A binder for the YopX protein domain-containing protein from Phragmitibacter flavus must cover a chemically mixed site. Charged side chains lie beside aromatic and aliphatic ones, and a loop offers backbone groups that need hydrogen-bond partners once they are shielded from water. All the structures and binding effects described here come from computation, not from measurement.

The target sequence is: MQRSKQTFIPKMTSFSPKSTKYLQVGHFWMIPIDDRRCACGVVLALVKNGDGKLDSRSFLAGLVDWTGRTVPDEDSIQGRRIVVERFTHIKTIQMSGGEVIGKVEPWWDRSSEISKDDSIPSAGYNVLTILAKKLAST

The starting design, a 68-residue minibinder, is: SAFDILNQYTEEEILNMTPKQNKKFIKKIIKILKKEGLEYDEEELFQKAMGNKEELREYLEELYKKNQ

Modelled complex:
């Protein structure tokens, strides 16, 4: 049974991911910098482990070249440069803004699923927040 | 002690370690922690050792305090 046609553009409901199985490329989250400002993280790719299955805890995150006084949204961040790329843990989201709050159409040219390689540094729980603070200081 | 390993690297060096460099770094720390009989959470250690020198220092301080 089909519902009535919607007259509005669908919006994503925010959620707190427990693992990377709930992530999609283009999902983004807020990274608090201080009392007044935030930055934005984005899922660039999902990570395959050695057996070819998606890693349930690690993903490739990007830091968007954006800081603002409000929660980021699609219009604010779409198309901006990705200034940092890091393999990181799902807790990076949980321990910064806490929730995926939206999704962009990827404007970067990258496979949606990748294997880790040694050309991209890793980032523990709080490293993207450190890098976001550095971004905001320029 | 594990602080001897930590202090061989600058904050910037730790922040920018590649995965291979991180693995080597963490292995050195684990070797010392095991030799000294200190208990640690493997996942917590890995995450705190990935890119944040001060966070790792604080974690090591906690481990050494618990085992006094």
């Amino acid at each position: 049974m089909q519902r009535s046609k919607q007259t509005f553009i669908p919006k994503m409901t925010s959620f707190s991911p427990k693992s990377t199985k709930y992530l999609q490329v283009g999902h983004f989250w807020m990274i608090p910098i201080d009392d007044r400002r935030c930055a934005c993280g984005v899922v660039l790719a999902l990570v395959k482990n050695g057996d070819g299955k998606l890693d349930s805890r690690s993903f490739l995150a990007g830091l968007v070249d954006w800081t603002g006084r409000t929660v980021p949204d699609e219009d604010s961040i779409q198309g901006r440069r990705i200034v940092v790329e890091r393999f990181t843990h799902i807790k990076t989201i949980q321990m910064s803004g806490g929730e995926v709050i939206g999704k962009v159409e990827p404007w970067w040219d990258r496979s949606s699923e990748i294997s880790k390689d040694d050309s991209i540094p890793s980032a523990g729980y709080n490293v993207l927040t450190i890098l976001a603070k550095k971004l905001a200081s320029t | 002690s594990a602080f001897d390993i930590l202090n061989q690297y600058t904050e910037e060096e730790i922040l920018n370690m590649t995965p291979k460099q991180n693995k080597k770094f963490i292995k050195k720390i684990i070797k010392i922690l095991k030799k000294e009989g200190l208990e640690y959470d493997e996942e917590e250690l890995f995450q705190k050792a990935m890119g944040n020198k001060e966070e790792l220092r604080e974690y090591l301080e906690e481990l050494y305090k618990k085992n006094q």

At the outset, binder Leu15 and Asn16 meet target Arg86, while binder residues 18 to 20 gather around target Asp118. Binder Glu43, Gln47 and Met50 reach from target Arg57 and His89 to the loop at Ser122 to Tyr125, and binder Asn52 and Glu55 meet the helix beyond it. Each variant is built on the current lead, initially this design, and compared with it.

The variant p.Leu15Met/p.Asn22Leu/p.Glu44Val/p.Asn52Ser is predicted to bind far more weakly. In the current lead, binder Leu15 rests on target Leu131 and Asn52 on target Ile130, while Asn22 and Glu44 only graze the site. The variant has no reliably modelled placement, and the loss cannot be assigned to any single change.

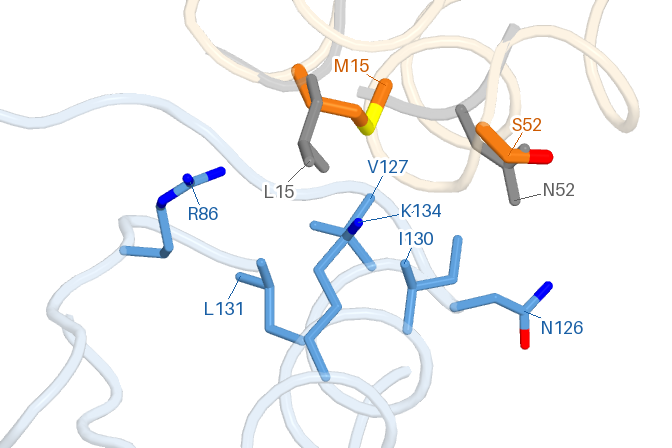
Changes p.Leu15Met/p.Asn52Ser, overlaid on the earlier pose near target Arg86, Ile130 and Leu131, with old side chains gray, new ones orange and target residues blue. Each close-up shows one of several predicted models, with close polar atoms joined by dashes; some don't hold up in repeat predictions, and the text doesn't count them.

With p.Gln47Asn, predicted affinity is essentially unchanged. Gln47, in binder helix 4, lies against target His89 and Tyr125; the shorter amide keeps the Tyr125 contact and hydrogen-bonds to that residue's backbone. Binder Glu43 exchanges target Arg57 and His89 for Lys91 and Tyr125, so gains and losses may cancel. The change is not retained.

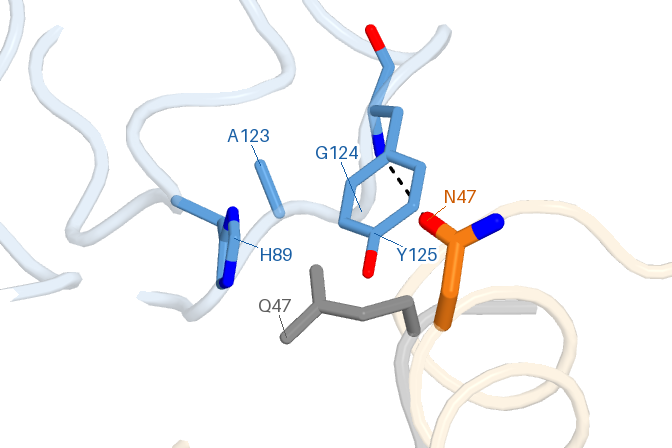
The p.Gln47Asn change beside target His89 and Tyr125.

The combination p.Leu15Ser/p.Lys20Arg/p.Asn52Asp/p.Glu55Gln is inferior by the score. It alters the binder residues that meet target Leu131, Asp118, Ile130 and Asn126, respectively, and yields no dependable pose. Placing a small hydroxyl and a carboxylate beside aliphatic target residues is a plausible cost, although neither is tested alone.

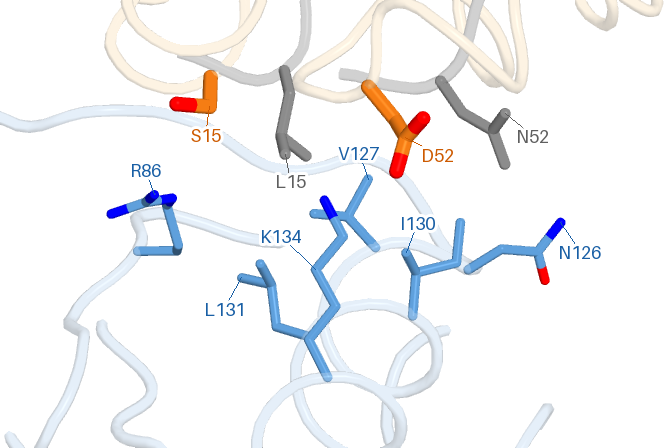
Changes p.Leu15Ser/p.Asn52Asp near target Arg86, Ile130 and Leu131.

On its own, p.Asn52Ser leaves predicted affinity about level. Serine in this binder loop only brushes target Val127 and Ile130, where asparagine sat against Ile130. Binder Leu15 also loses its contacts, while Met17 gains a backbone hydrogen bond with target Ser122. The Asn52 contact appears dispensable, and the starting design remains the current lead.

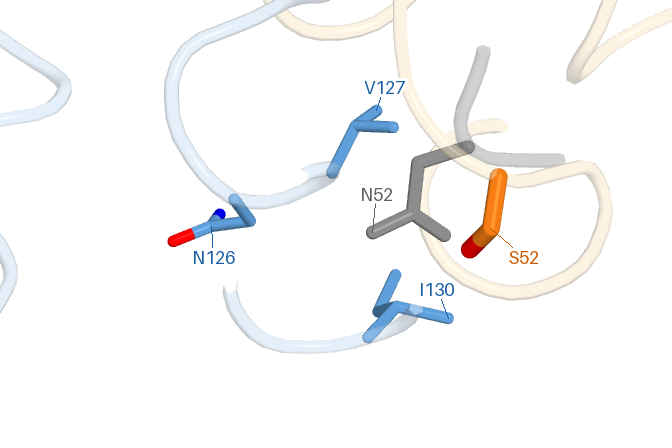
The p.Asn52Ser change beside target Asn126, Val127 and Ile130.

The p.Asn16Gln variant is comparable by the score and is set aside. Asn16, in binder helix 2, hydrogen-bonds to target Arg86, whereas the longer glutamine merely skims Arg86 and Pro121. This suggests that the neutral, probably solvent-exposed bond contributes little.

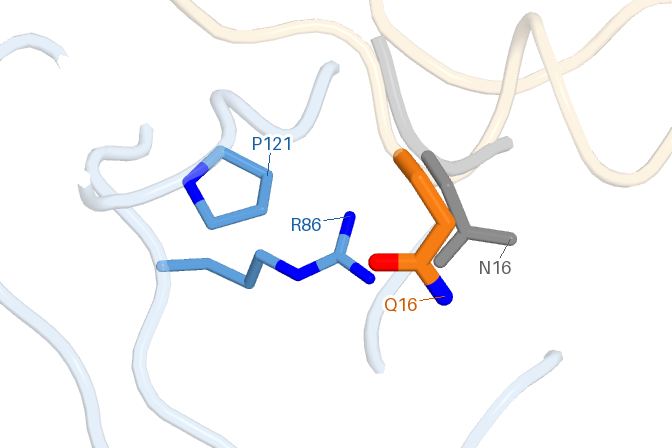
The p.Asn16Gln change near target Arg86 and Pro121.

The p.Pro19His variant is predicted to bind more tightly and becomes the current lead. Proline at the start of binder helix 3 contacts target Asp118; histidine leans on target Lys116 instead. Binder Thr18 and Met50 gain contacts with target Ser119 and Gly124, although Leu15 and Lys20 lose backbone hydrogen bonds. Replacing the rigid proline may let the binder settle differently along the target loop.

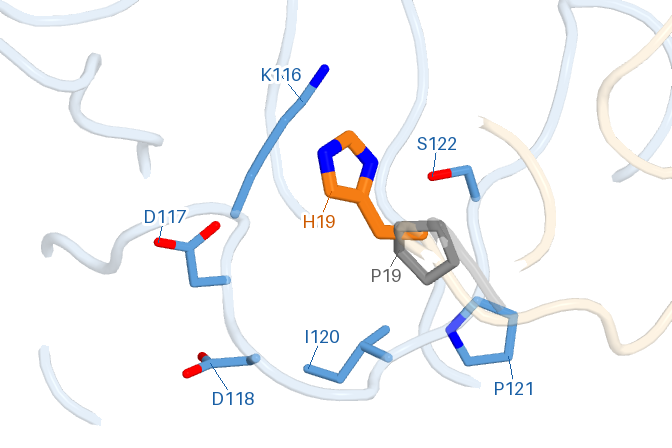
The p.Pro19His change beside the target segment from Lys116 to Ser122.

Predicted affinity is higher with p.Asn16Glu, which is carried forward. The hydrogen bond to target Arg86 becomes a salt bridge, while binder Thr18 slips off target Ser119. Glutamine has nearly the same reach as glutamate but made no difference earlier, so the negative charge facing the guanidinium group is the likely benefit.

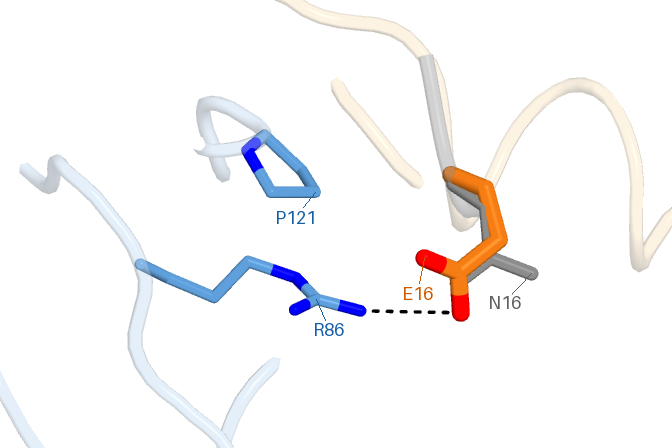
The p.Asn16Glu change near target Arg86 and Pro121.

For p.Leu15Asp/p.Gln47Thr/p.Met50Gln/p.Gly51Tyr, predicted affinity is much lower. No trustworthy pose remains to compare with the current lead, in which binder Leu15 meets target Leu131, Gln47 meets His89 and Tyr125, and Met50 follows Ala123 and Gly124. A charge beside leucine, or a large ring replacing a loop glycine, could each be damaging, but their effects are not separated.

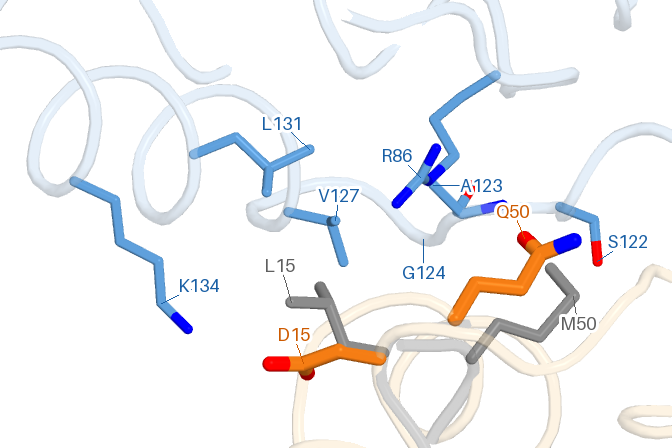
Changes p.Met50Gln/p.Leu15Asp, overlaid on the earlier pose near target Ala123, Gly124 and Leu131.

The variant p.Leu15Ile/p.Glu16Tyr/p.Thr18Asp/p.Gln47His is greatly inferior by the score. It removes the carboxylate paired with target Arg86, puts another where threonine adjoined target Asp118, and reshapes the contacts with target Leu131, His89 and Tyr125. Poorer charge complementarity is a reasonable suspicion, though the modelled complex is too uncertain to confirm it.

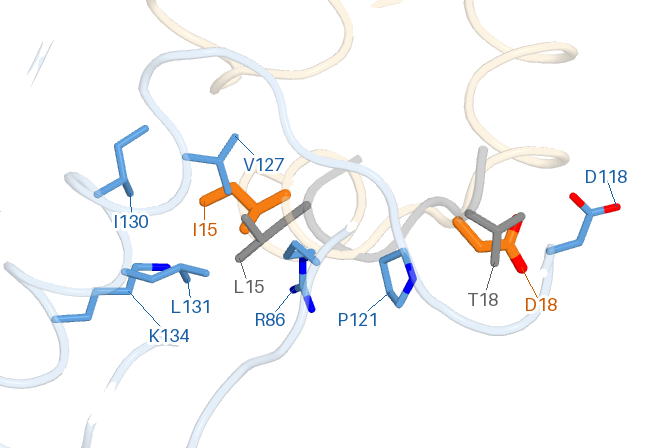
Changes p.Leu15Ile/p.Thr18Asp near target Arg86, Asp118 and Leu131.

With p.Lys20Ile, the binder is predicted to bind more weakly. Both side chains, at this position in binder helix 3, lie against target Asp118, so the contacts alone do not explain the result. A flexible, positively charged lysine presumably suits an acidic neighbour better than a branched hydrocarbon does.

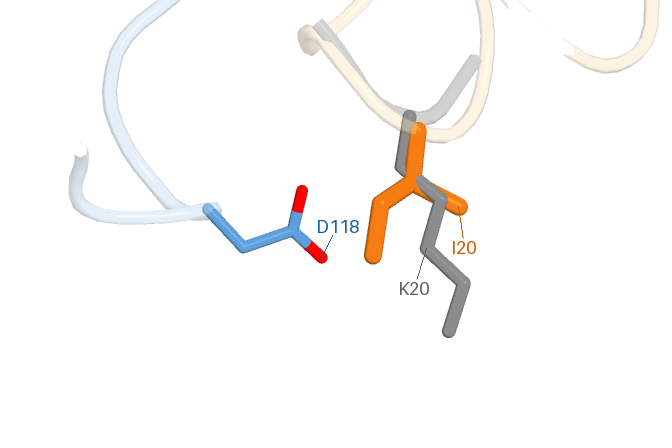
The p.Lys20Ile change beside target Asp118.

Predicted affinity is far lower for p.Met50Trp. Met50, in a binder loop, fits against target Ala123 and Gly124 and forms a backbone hydrogen bond with the latter. With tryptophan there is no convincing pose, perhaps because the rigid indole prevents the close approach that backbone pairing requires.

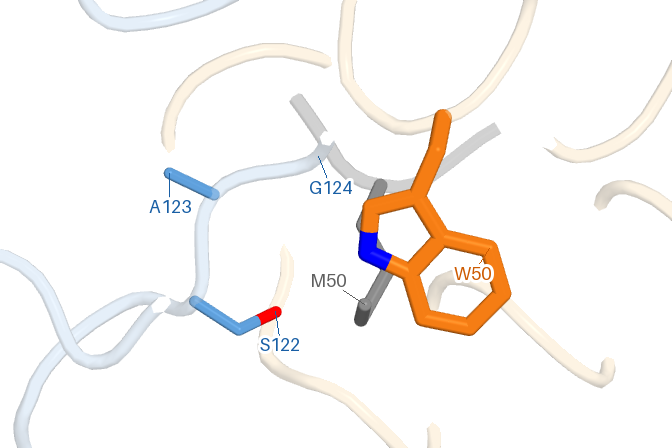
The p.Met50Trp change beside target Ser122, Ala123 and Gly124.

The p.Thr18Val variant is predicted to bind much more weakly. Thr18 sits against target Asp118, just before binder helix 3, and with valine the binder cannot be placed with any assurance. Because the two residues are nearly the same shape, the hydroxyl is implicated. It may serve as a polar partner for the target loop or cap the binder's own helix.

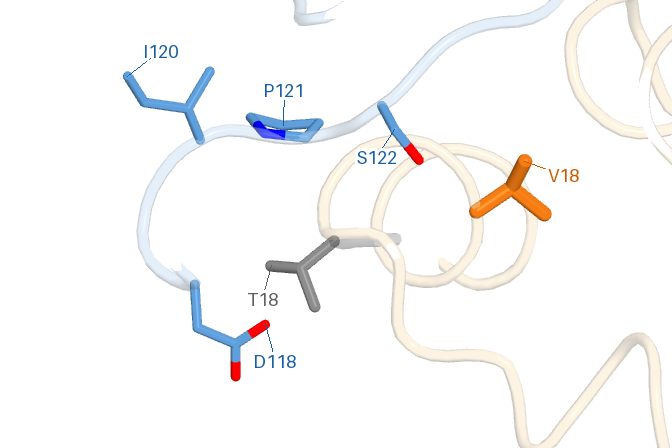
The p.Thr18Val change, overlaid on the earlier pose near target Asp118, Ile120, Pro121 and Ser122.

Introduced into the current lead, which carries His19 and Glu16, p.Gln47Asn is superior by the score and is kept. Asparagine preserves the contacts with target His89 and Tyr125. Neighbouring binder Lys48 now rests on Tyr125 and pairs with its backbone, although Met50 leaves target Ala123. The shorter side chain may draw helix 4 closer to the loop. The same change was neutral in the starting design, so its value seems to depend on its surroundings.

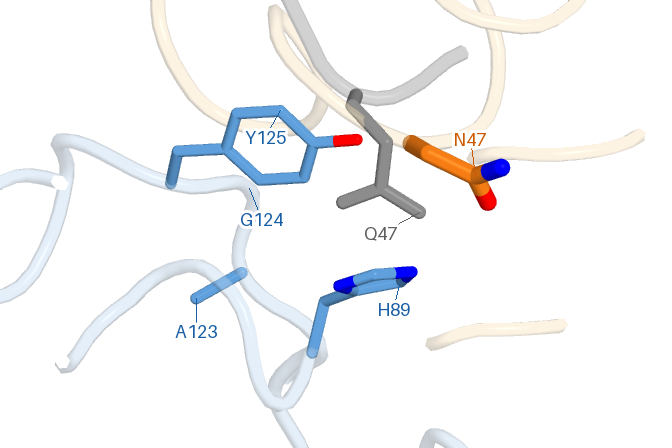
The p.Gln47Asn change with target His89, Ala123, Gly124 and Tyr125.

The variant p.His19Thr/p.Lys48Tyr/p.Met50Ala/p.Glu55Asp is predicted to bind more tightly, and all four changes pass into the current lead. Where His19 offered a backbone hydrogen bond to target Ser122, Thr19 pairs its backbone with target Asp118 and Ile120 and makes further hydrogen bonds to Ile120 and Ser122. Binder Tyr48 lies on target Tyr125 but lacks the backbone bond of Lys48. Binder Ala50 keeps the bond to target Gly124, and Asp55 keeps the one to target Asn126. Binder Lys20 and Lys23 gain contacts with Asp118 as Thr18 shifts to target Ser119. The network around Thr19 is an attractive explanation, but no change is isolated.

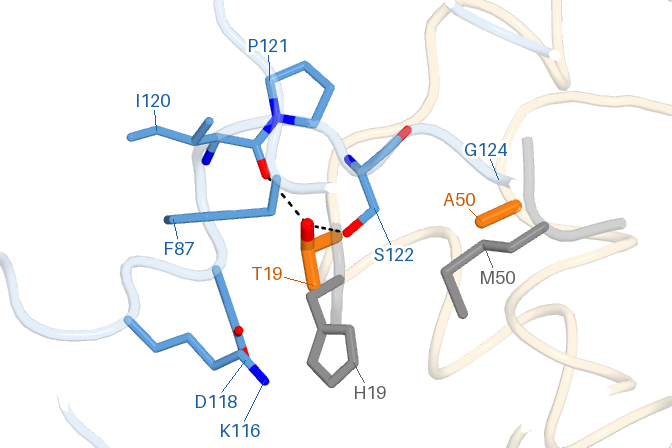
Changes p.His19Thr/p.Met50Ala along target Asp118, Ile120, Ser122 and Gly124.

Predicted affinity is lower with p.Glu43Lys. Glu43, in binder helix 4, forms a salt bridge with target Arg57 and a hydrogen bond with His89, whereas lysine finds no stable partner. Adjacent binder Glu44 also loses its bonds to target Lys91 and Tyr125. This basic patch probably repels the reversed charge.

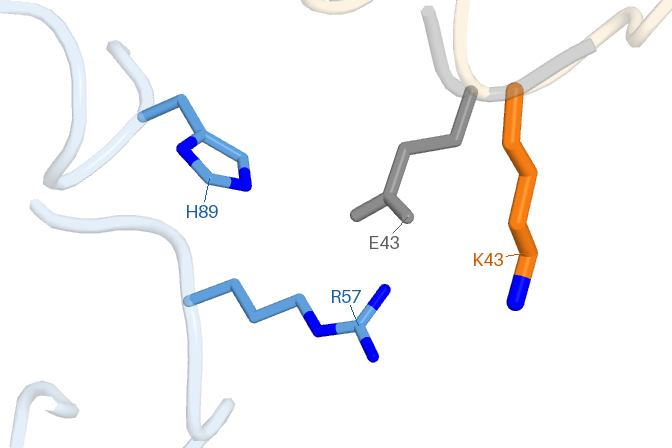
The p.Glu43Lys change near target Arg57 and His89.

The combination p.Glu16Gln/p.Thr19Ile/p.Phe46Tyr/p.Tyr48Lys is far inferior by the score. Gln16 gives up the salt bridge to target Arg86, and Ile19 trades the hydrogen-bond network for contact with target Phe87 and Lys116. Binder residues 46 and 48 disengage from target Ser122 and Tyr125, respectively. These losses agree with the earlier gains at positions 16 and 19, but their individual shares are unknown.

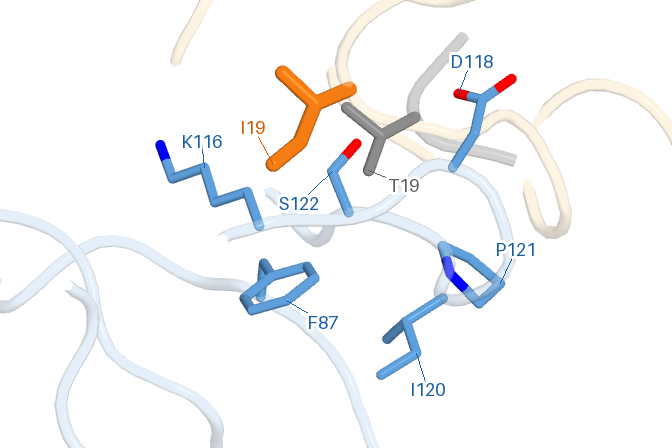
The p.Thr19Ile change among target Phe87, Lys116, Asp118, Ile120 and Ser122.

With p.Asn52Phe, the binder is predicted to bind far more weakly. Asn52 has only glancing contact with the target helix in the current lead; phenylalanine presses against target Asn126 and Ile130, while binder Lys23 loses target Asp118. The added contact does not account for the outcome. Since serine was tolerated here, the bulky ring may strain the binder loop or disturb its seating.

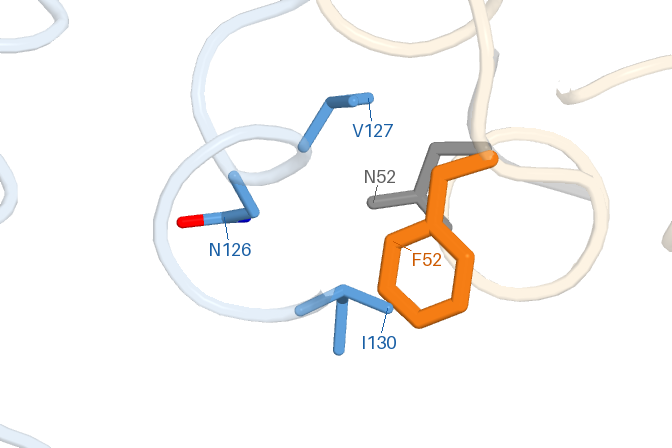
The p.Asn52Phe change beside target Asn126, Val127 and Ile130.

The p.Met17Gln variant has much lower predicted affinity. Met17, in the loop between binder helices 2 and 3, scarcely reaches target Pro121 and Ser122, yet glutamine leaves the binder without a well-defined pose. Such slight contact cannot explain the loss. Methionine may instead support the binder's own structure, holding residues 18 to 20 in position.

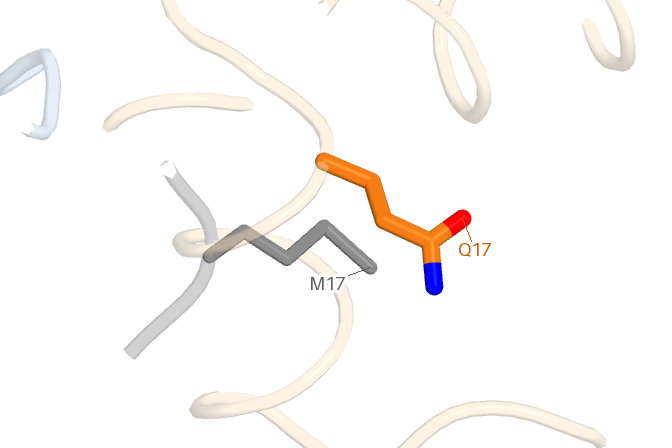
The p.Met17Gln change, overlaid on the earlier pose, with no target residue close enough to be drawn.

The best design overall is p.Asn16Glu/p.Pro19Thr/p.Gln47Asn/p.Lys48Tyr/p.Met50Ala/p.Glu55Asp. It is predicted to bind far more tightly than the starting design, and its interface is modelled with confidence.

Its sequence is: SAFDILNQYTEEEILEMTTKQNKKFIKKIIKILKKEGLEYDEEELFNYAAGNKEDLREYLEELYKKNQ

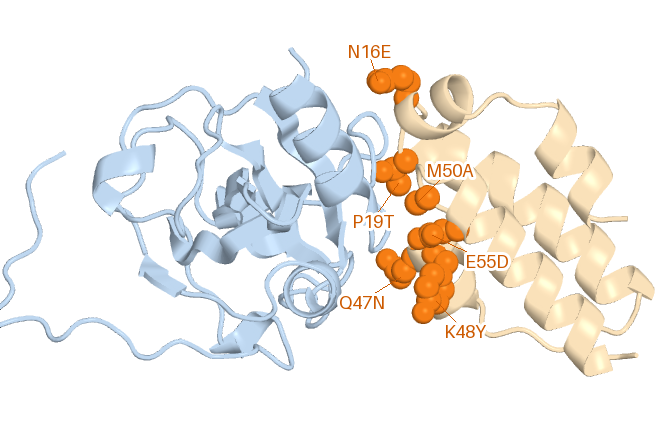
The whole final complex, with the target pale blue, the binder pale orange and the side chains that differ from the start as orange spheres.

For this target, the predictions favor a binder that follows the backbone of the Asp118 to Tyr125 loop closely. Binder Thr19, Lys20, Asn47 and Ala50 supply the backbone pairing, with a compact polar side chain suiting position 19, a short amide position 47 and a modest side chain position 50. Binder Phe46 and Tyr48 rest on target Ser122 and Tyr125, Leu15 covers target Leu131, and Asp55 bonds to target Asn126, although none of these is tested alone. Around the loop, the predictions favor complementary charge: glutamates at binder positions 16 and 43 for target Arg86 and Arg57, and lysine at position 20 beside target Asp118. Further salt bridges join binder Glu12, Lys23 and Glu44 to target Lys134, Asp118 and Lys91, respectively.

The predictions also favor keeping the hydroxyl of binder Thr18 and the hydrophobic side chain of Met17, despite their limited contact with the target. They argue against large aromatic residues at binder positions 50 and 52, a positive charge at 43, and hydrocarbon side chains in place of the polar ones at 18 and 20.